The target was the bacterial large ribosomal subunit protein bL17: MRHQKHKYRIGNGPAHRVSLMKNLAIEVIDHGKIKTTVTKCKAIKPYVEKLITIAKEDTVANRRLAFKKLNNKEAVQKLFTDVAPKFKDRNGGYTRIMKMADARVGDNAPMAYIALVD

The starting binder was this nanobody: QVQLVESGGGLVQAGGSLRLSCAASESNSGIIVMGWFRQAPGPEREFVATIEWSDGSTYYRNSVKGRFTISRDNAKNTVYLQMNNMKPEDTAVYYCAALALRLSGPRKYYFYWGQGTQVTVSS

The predicted pose of the binder on its target:
């Protein structure tokens, strides 16, 4: 019975995490940076950097692959036109994390910026 | 483009002091954080210290806490790193870093690096 099992599986966990990762990556693509917890910055760093690597070569296959990760046509367009061209001659290291003194209220989670490197 | 110009590196004896400075040339009011990273021989630059531009809040790598002080001059878009009680393991190329609004092209924030300045601590 789904009711009995899903209460112990945290039923929407994977889907929720994928949606969160997509939203955070879109913020980085749109603004170049986000401020969030250190843990989230470390999690999205490889996610965003893989997207940039894919987008360094603008092909139909690569746009489809990026769309699978972002599920957002506008973000894919910005990734390929605004973000990735700057990194054509660079292998990795497209983002950096800068830790901050402040912490999130409630759970005292440490905060950081993650940002694209110019 | 925002350009970062470091100065103040050099040779110092263990236990001594050195002060680095970094000016953000052609910068505007778009700086939100500045800081310092360092690279000893090896592939990785390590975090040293950051300062939030709006309120001056600071954060330090544990190994430099109590010895290094980061500070800023908002009017000059300049960040300083006062390094006291220096140790041989502080020997590295020190890089200024900034998170700032790009002056031209897409209006996005970017992470900028300086050219680096050598700091050598002799025993």
């Amino acid at each position: 019975m789904r009711h009995q099992k899903h209460k112990y599986r945290i039923g929407n966990g994977p889907a929720h995490r994928v949606s969160l990762m997509k939203n955070l990556a879109i913020e980085v693509i749109d603004h170049g940076k986000i401020k969030t917890t250190v843990t989230k910055c470390k999690a999205i760093k490889p996610y965003v950097e893989k997207l940039i690597t894919i987008a360094k070569e603008d092909t139909v296959a690569n746009r489809r692959l990026a769309f699978k990760k972002l599920n957002n046509k506008e973000a894919v367009q910005k990734l390929f036109t605004d973000v990735a061209p700057k990194f054509k001659d660079r292998n990795g290291g497209y983002t950096r994390i800068m830790k901050m003194a402040d912490a999130r209220v409630g759970d005292n989670a440490p905060m950081a910026y993650i940002a694209l490197v110019d | 483009q925002v350009q970062l110009v470091e100065s103040g590196g050099g040779l110092v004896q263990a236990g001594g002091s050195l002060r680095l400075s970094c000016a953000a040339s052609e910068s505007n009011s778009g700086i939100i954080v500045m800081g310092w990273f360092r690279q000893a021989p090896g592939p990785e630059r390590e975090f040293v210290a950051t300062i939030e531009w709006s309120d001056g809040s600071t954060y330090y790598r544990n190994s430099v806490k109590g010895r290094f002080t980061i500070s800023r001059d908002n009017a000059k878009n300049t960040v300083y790193l006062q390094m006291n009680n220096m140790k041989p393991e502080d020997t590295a190329v020190y890089y200024c870093a900034a998170l700032a609004l790009r002056l031209s092209g897409p209006r996005k924030y970017y992470f900028y690096w300086g050219q680096g300045t050598q700091v050598t601590v002799s025993s």

The site covered strands carrying the target's Arg96, Met98, Tyr113 and Leu116, with neighbouring helices and loops. The nanobody's CDR1 and CDR2 gathered around target Met98 and Met100, while CDR3 reached His31, Asp82 and Asp118. Numbering is sequential, not an antibody scheme; mutated residues are always the nanobody's, and their contact partners the target's. All structures and binding effects were computed, and none was tested experimentally. Each variant was compared with its template, the best design up to that point.

We begin with G35R/K108Q. Gly35 grazed Met98, while Lys108 formed a salt bridge with Asp82 and hydrogen bonds to the Ile29 and Asp30 backbone. The modelled interaction became much weaker, with no reliable placement of the nanobody. Crowding at 35 or loss of the lysine's bonds could have been responsible.

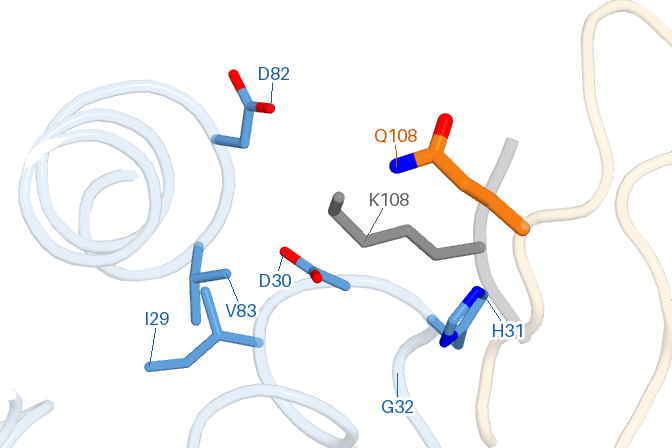
K108Q overlaid on the template's pose near target Ile29, Asp30 and Asp82, with the old side chain gray, the new orange and the target blue. Each close-up shows one of several predicted models, with close polar atoms joined by dashes; only those that persist from model to model count as bonds in the text.

E52D/Y59Q/F111L changed two CDR2 residues lying against Met100, along with Phe111, which touched Arg96, Met98 and Val117. The predicted strength was about the same. Asp52 lost steady contact and Gln59 only brushed the target, but Leu111 preserved the backbone hydrogen bonds to Leu116 and Asp118, suggesting that they needed no aromatic ring. The template stayed.

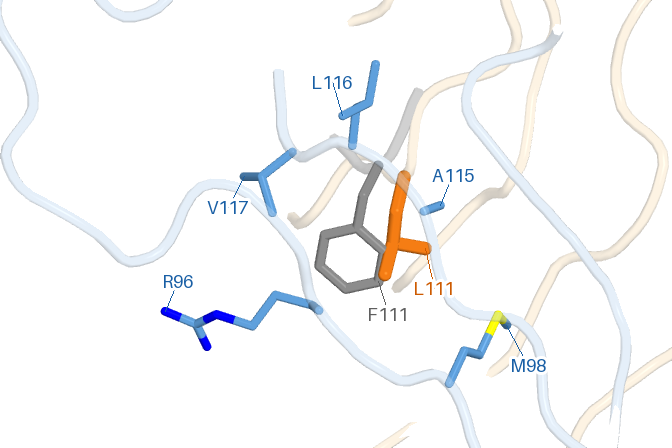
F111L beside target Arg96, Met98 and Leu116.

In I32K/V33N/K108F, Lys108 gave up its charge beside Asp82, and two CDR1 residues resting on Tyr113 became polar. This greatly weakened the modelled interaction and left the pose uncertain. Lost hydrophobic packing in CDR1 was one plausible cause.

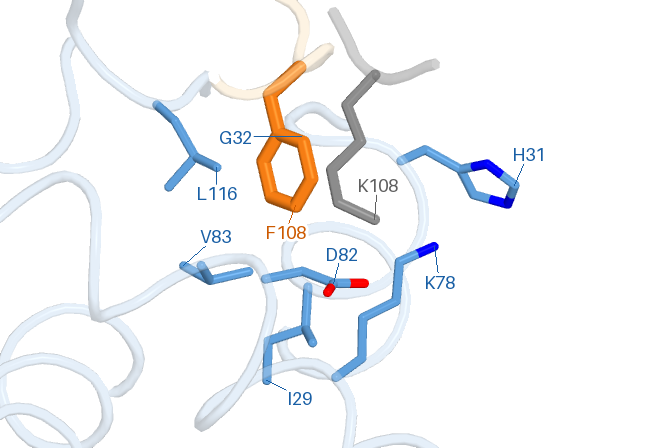
K108F near target His31, Lys78 and Asp82.

T50W/Y110H replaced Thr50, which touched Met98 and hydrogen-bonded to the Lys99 backbone, and Tyr110, which lay against Lys86, Leu116 and Asp118. Predicted binding was far weaker. No dependable complex emerged, perhaps because tryptophan was too bulky for the threonine's place.

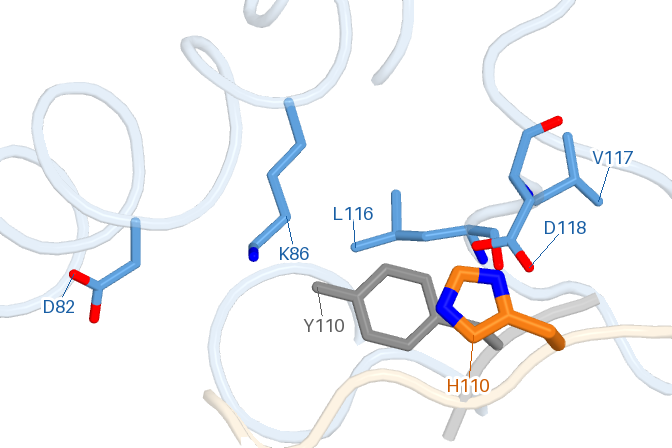
Y110H beside target Lys86, Leu116 and Asp118.

G35F/Y59E altered the glycine near Met98 and the tyrosine spanning Lys99, Met100 and Ala101. The modelled interaction weakened sharply, without a settled pose. Like arginine, phenylalanine may not have fitted at 35, though neither was tested alone.

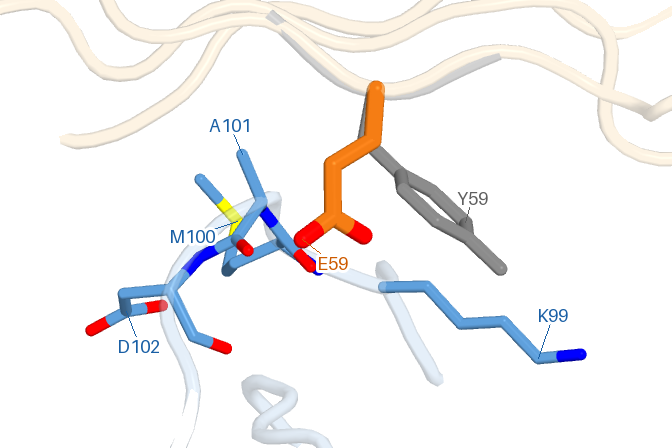
Y59E overlaid on the template's pose near target Lys99, Met100 and Ala101.

A97I/R102G/F111P lay within CDR3, where Ala97 skimmed Met98, Arg102 formed a salt bridge with Asp118, and Phe111 paired with the target backbone. The result was a much weaker computed interaction and no trustworthy geometry. Proline lacks an amide hydrogen, so it may have broken that pairing.

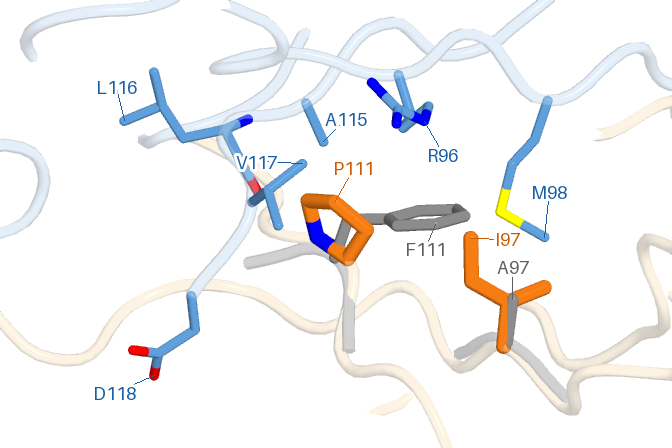
F111P and A97I overlaid on the template's pose near target Met98, Leu116 and Asp118.

T50S/Y109R/Y112L involved three hydrogen-bonding residues: Thr50 bonded to Lys99, Tyr109 to His31 through their backbones, and Tyr112 to Asp118. Modelled binding fell steeply, and the nanobody could not be placed confidently. Among other possibilities, Arg109 may have been repelled by target Lys33, which the tyrosine had touched.

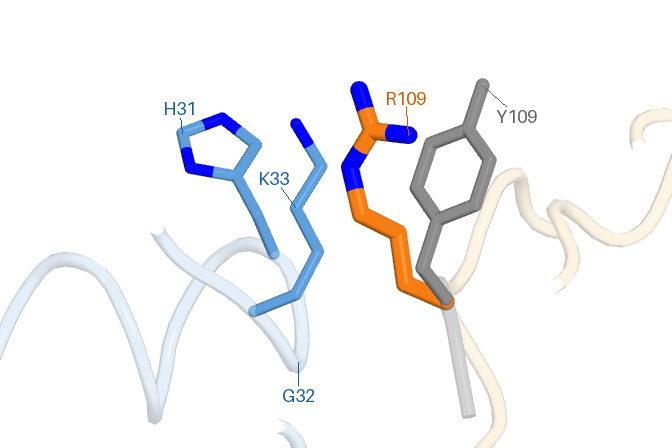
Y109R overlaid on the template's pose near target His31, Gly32 and Lys33.

Y109K/Y110K/F111K put lysines along the aromatic CDR3 stretch that contacted Lys33, Lys86 and Arg96. The predicted interaction was much weaker, with no clear pose. Each new positive charge would have faced a positive target residue, making repulsion a likely contributor.

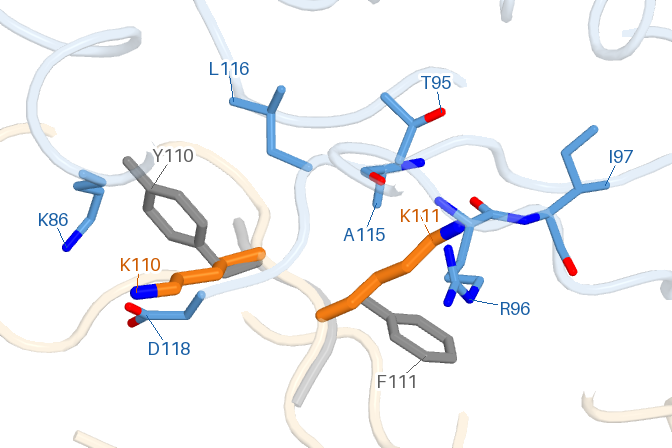
F111K and Y110K overlaid on the template's pose near target Lys86, Arg96 and Asp118.

V33L/Y110R changed the valine touching Met98, Met100 and Tyr113, and the tyrosine beside Lys86 and Leu116. The modelled interaction grew far weaker. With no reliable structure, either leucine's size or arginine's charge could have been to blame.

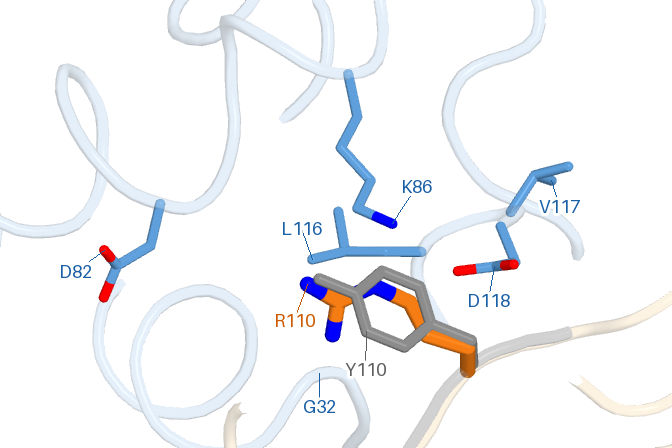
Y110R near target Lys86, Leu116 and Asp118.

V33L/Y110F revisited those same contacts, this time with phenylalanine at 110. Predicted binding roughly matched the template, which was retained. Leu33 touched Met98 and Tyr113, and Phe110 kept the tyrosine's partners. The hydroxyl therefore seemed dispensable, and the preceding loss pointed to Arg110.

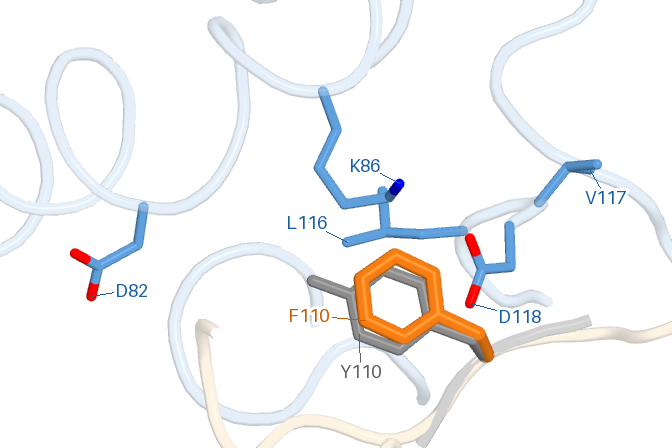
Y110F beside target Lys86, Leu116 and Asp118.

R102S/Y110R replaced two residues that both met Asp118 and sat near Lys86. The modelled interaction got weaker. Ser102 made no lasting contact, and Arg110 hydrogen-bonded to the Val117 backbone but no longer lay against Lys86 or Leu116. Removing Arg102 may have eased the crowding of positive charge, making this loss smaller than with V33L/Y110R.

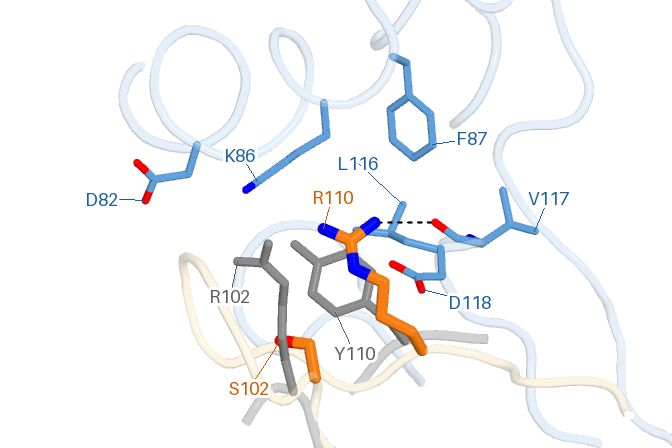
Y110R and R102S near target Lys86, Val117 and Asp118.

L99Y/K108L/Y110R altered Leu99, which touched Lys33 and Tyr113, together with the lysine at Asp82 and the tyrosine at Leu116. Computed binding weakened greatly and the pose was unresolved. Arg110 was again a suspect, though the mutations could not be separated.

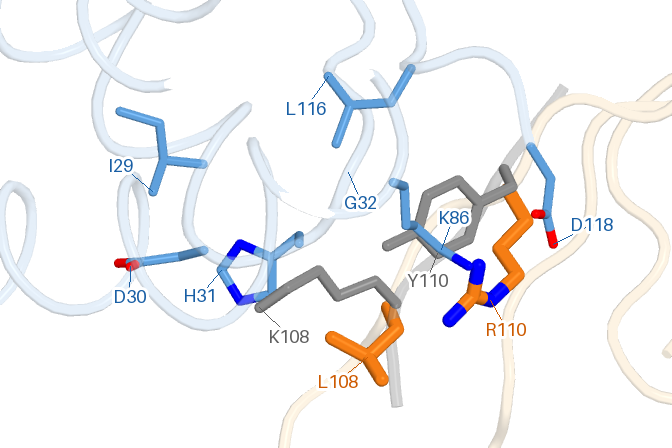
K108L and Y110R overlaid on the template's pose near target His31, Lys86 and Leu116.

Y59L/F111V exchanged the rings contacting Met100 and Met98, respectively, for aliphatic side chains. The predicted strength hardly moved, and the template remained. Leu59 kept the tyrosine's partners; Val111 lost Met98 and Val117 but held Arg96 and the backbone bonds, which apparently mattered more.

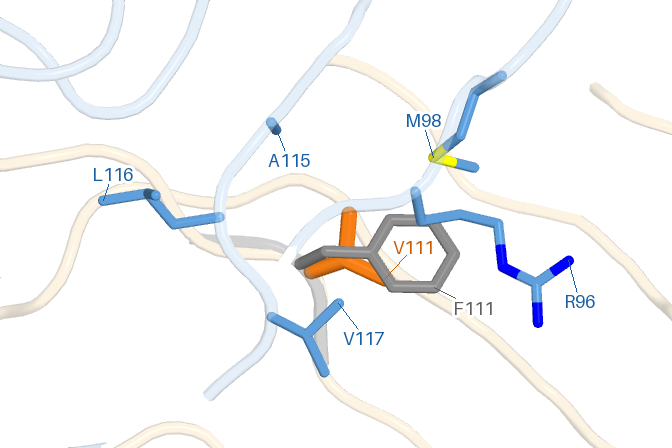
F111V beside target Arg96, Met98 and Leu116.

K108L/Y109F replaced the lysine bonded to Ile29, Asp30 and Asp82, and removed the hydroxyl from the tyrosine against Lys33. The modelled interaction got stronger, and this variant became the template. Leu108 nestled against His31, Gly32 and Asp82, while Phe109 kept the tyrosine's contacts. Nonpolar packing may have suited this spot better than a charged group that must shed water, although either mutation could have contributed.

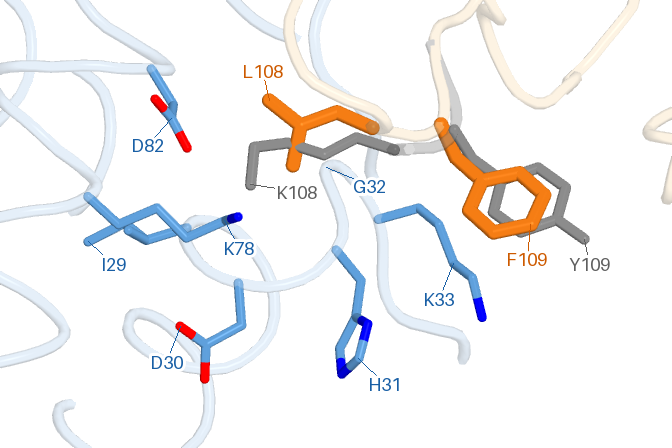
K108L and Y109F near target His31, Gly32, Lys33 and Asp82.

N28S/G30I/F109T changed two CDR1 residues without steady target contact, plus the phenylalanine touching His31 and Lys33. Predicted binding strengthened, and all three mutations were carried forward. Thr109 retained those contacts, Ser28 and Ile30 stayed off the target, and nanobody Leu99 traded Lys33 for Met98. These contacts did not clearly explain the gain.

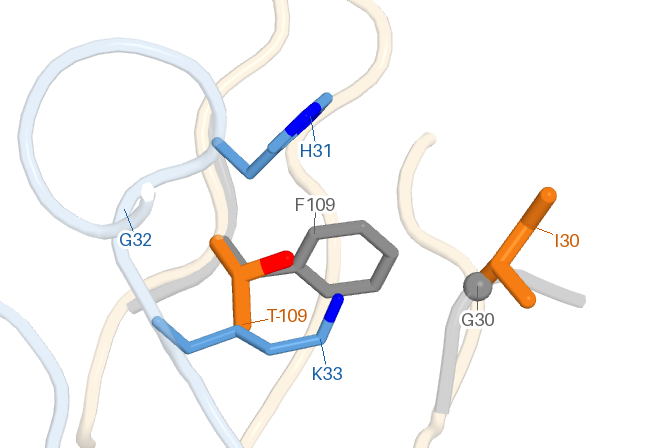
F109T and G30I, with target His31, Gly32 and Lys33.

On this template, L108F/F111Y enlarged the leucine against His31 and Gly32 and added a hydroxyl to the ring against Arg96 and Met98. The modelled interaction came out much weaker. Phe108 reached more of the target, including Asp30 and Lys78, but Tyr111 lacked the backbone bond to Asp118 and nanobody Pro106 left Asp82. The added bulk may have displaced CDR3.

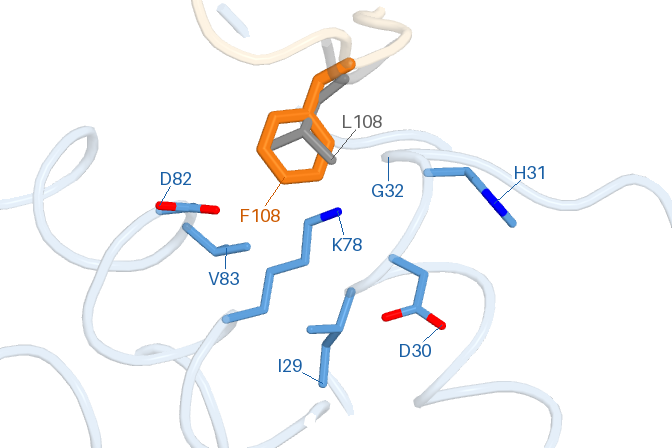
L108F near target Asp30, His31, Lys78 and Asp82.

V33I/L99V/Y112Q reshaped two residues touching Met98 and Tyr113 and replaced the tyrosine against Asp118. A far weaker predicted interaction followed, with no convincing pose. The hydrophobic patch may have been sensitive to shape, or the ring at 112 may have mattered.

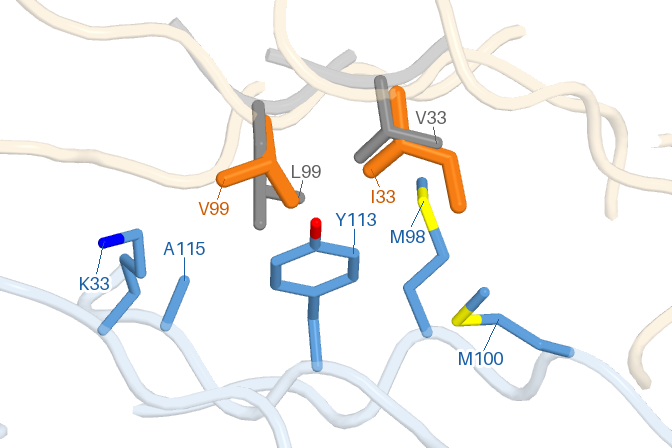
L99V and V33I near target Met98, Tyr113 and Ala115.

L108K/T109Y restored the starting residues where leucine and threonine touched His31, Gly32 and Lys33. The modelled interaction became much weaker. Lys108 regained its salt bridge and hydrogen bonds, but nanobody Leu99 lost Met98 and Ala115, suggesting that the original pair came at a cost to packing elsewhere.

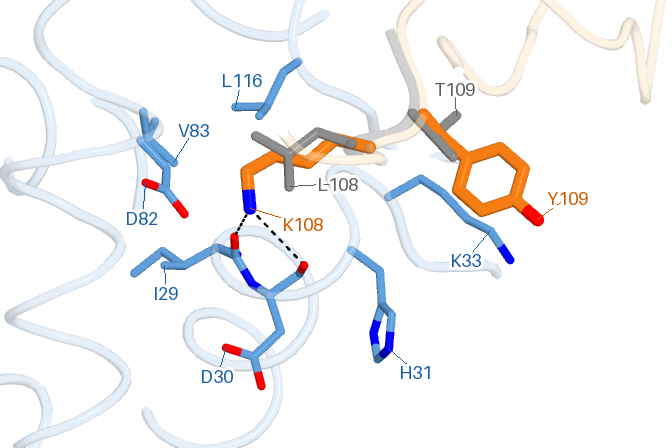
L108K and T109Y near target Asp30, His31, Lys33 and Asp82.

The best design overall carried N28S/G30I/K108L/Y109T and was predicted to bind far more strongly than the start: QVQLVESGGGLVQAGGSLRLSCAASESSSIIIVMGWFRQAPGPEREFVATIEWSDGSTYYRNSVKGRFTISRDNAKNTVYLQMNNMKPEDTAVYYCAALALRLSGPRLTYFYWGQGTQVTVSS

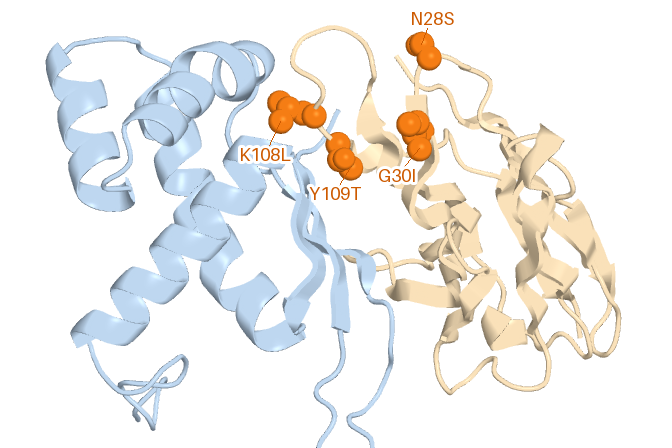
The final complex, with the target pale blue, the nanobody pale orange and side chains differing from the start as orange spheres.

So what did this target want? The predictions favored a CDR3 whose backbone paired with target His31 through position 109, and with Leu116 and Asp118 through 111. They preferred leucine at 108 together with threonine at 109, and tyrosine or phenylalanine at 110. Position 111 accepted phenylalanine, leucine or valine. Around target Met98, Met100 and Tyr113, they favored the compact packing of nanobody Val33, Thr50 and Leu99, while 52 and 59 were more forgiving.

The predictions disfavored variants with bulky residues at 35 or 50, positive charges at 109 to 111, proline at 111, or Phe108 combined with Tyr111. Because the mutations came in groups, most of these preferences remained inferences, but together they favored intact backbone pairing and well-fitted nonpolar side chains over simply adding contacts.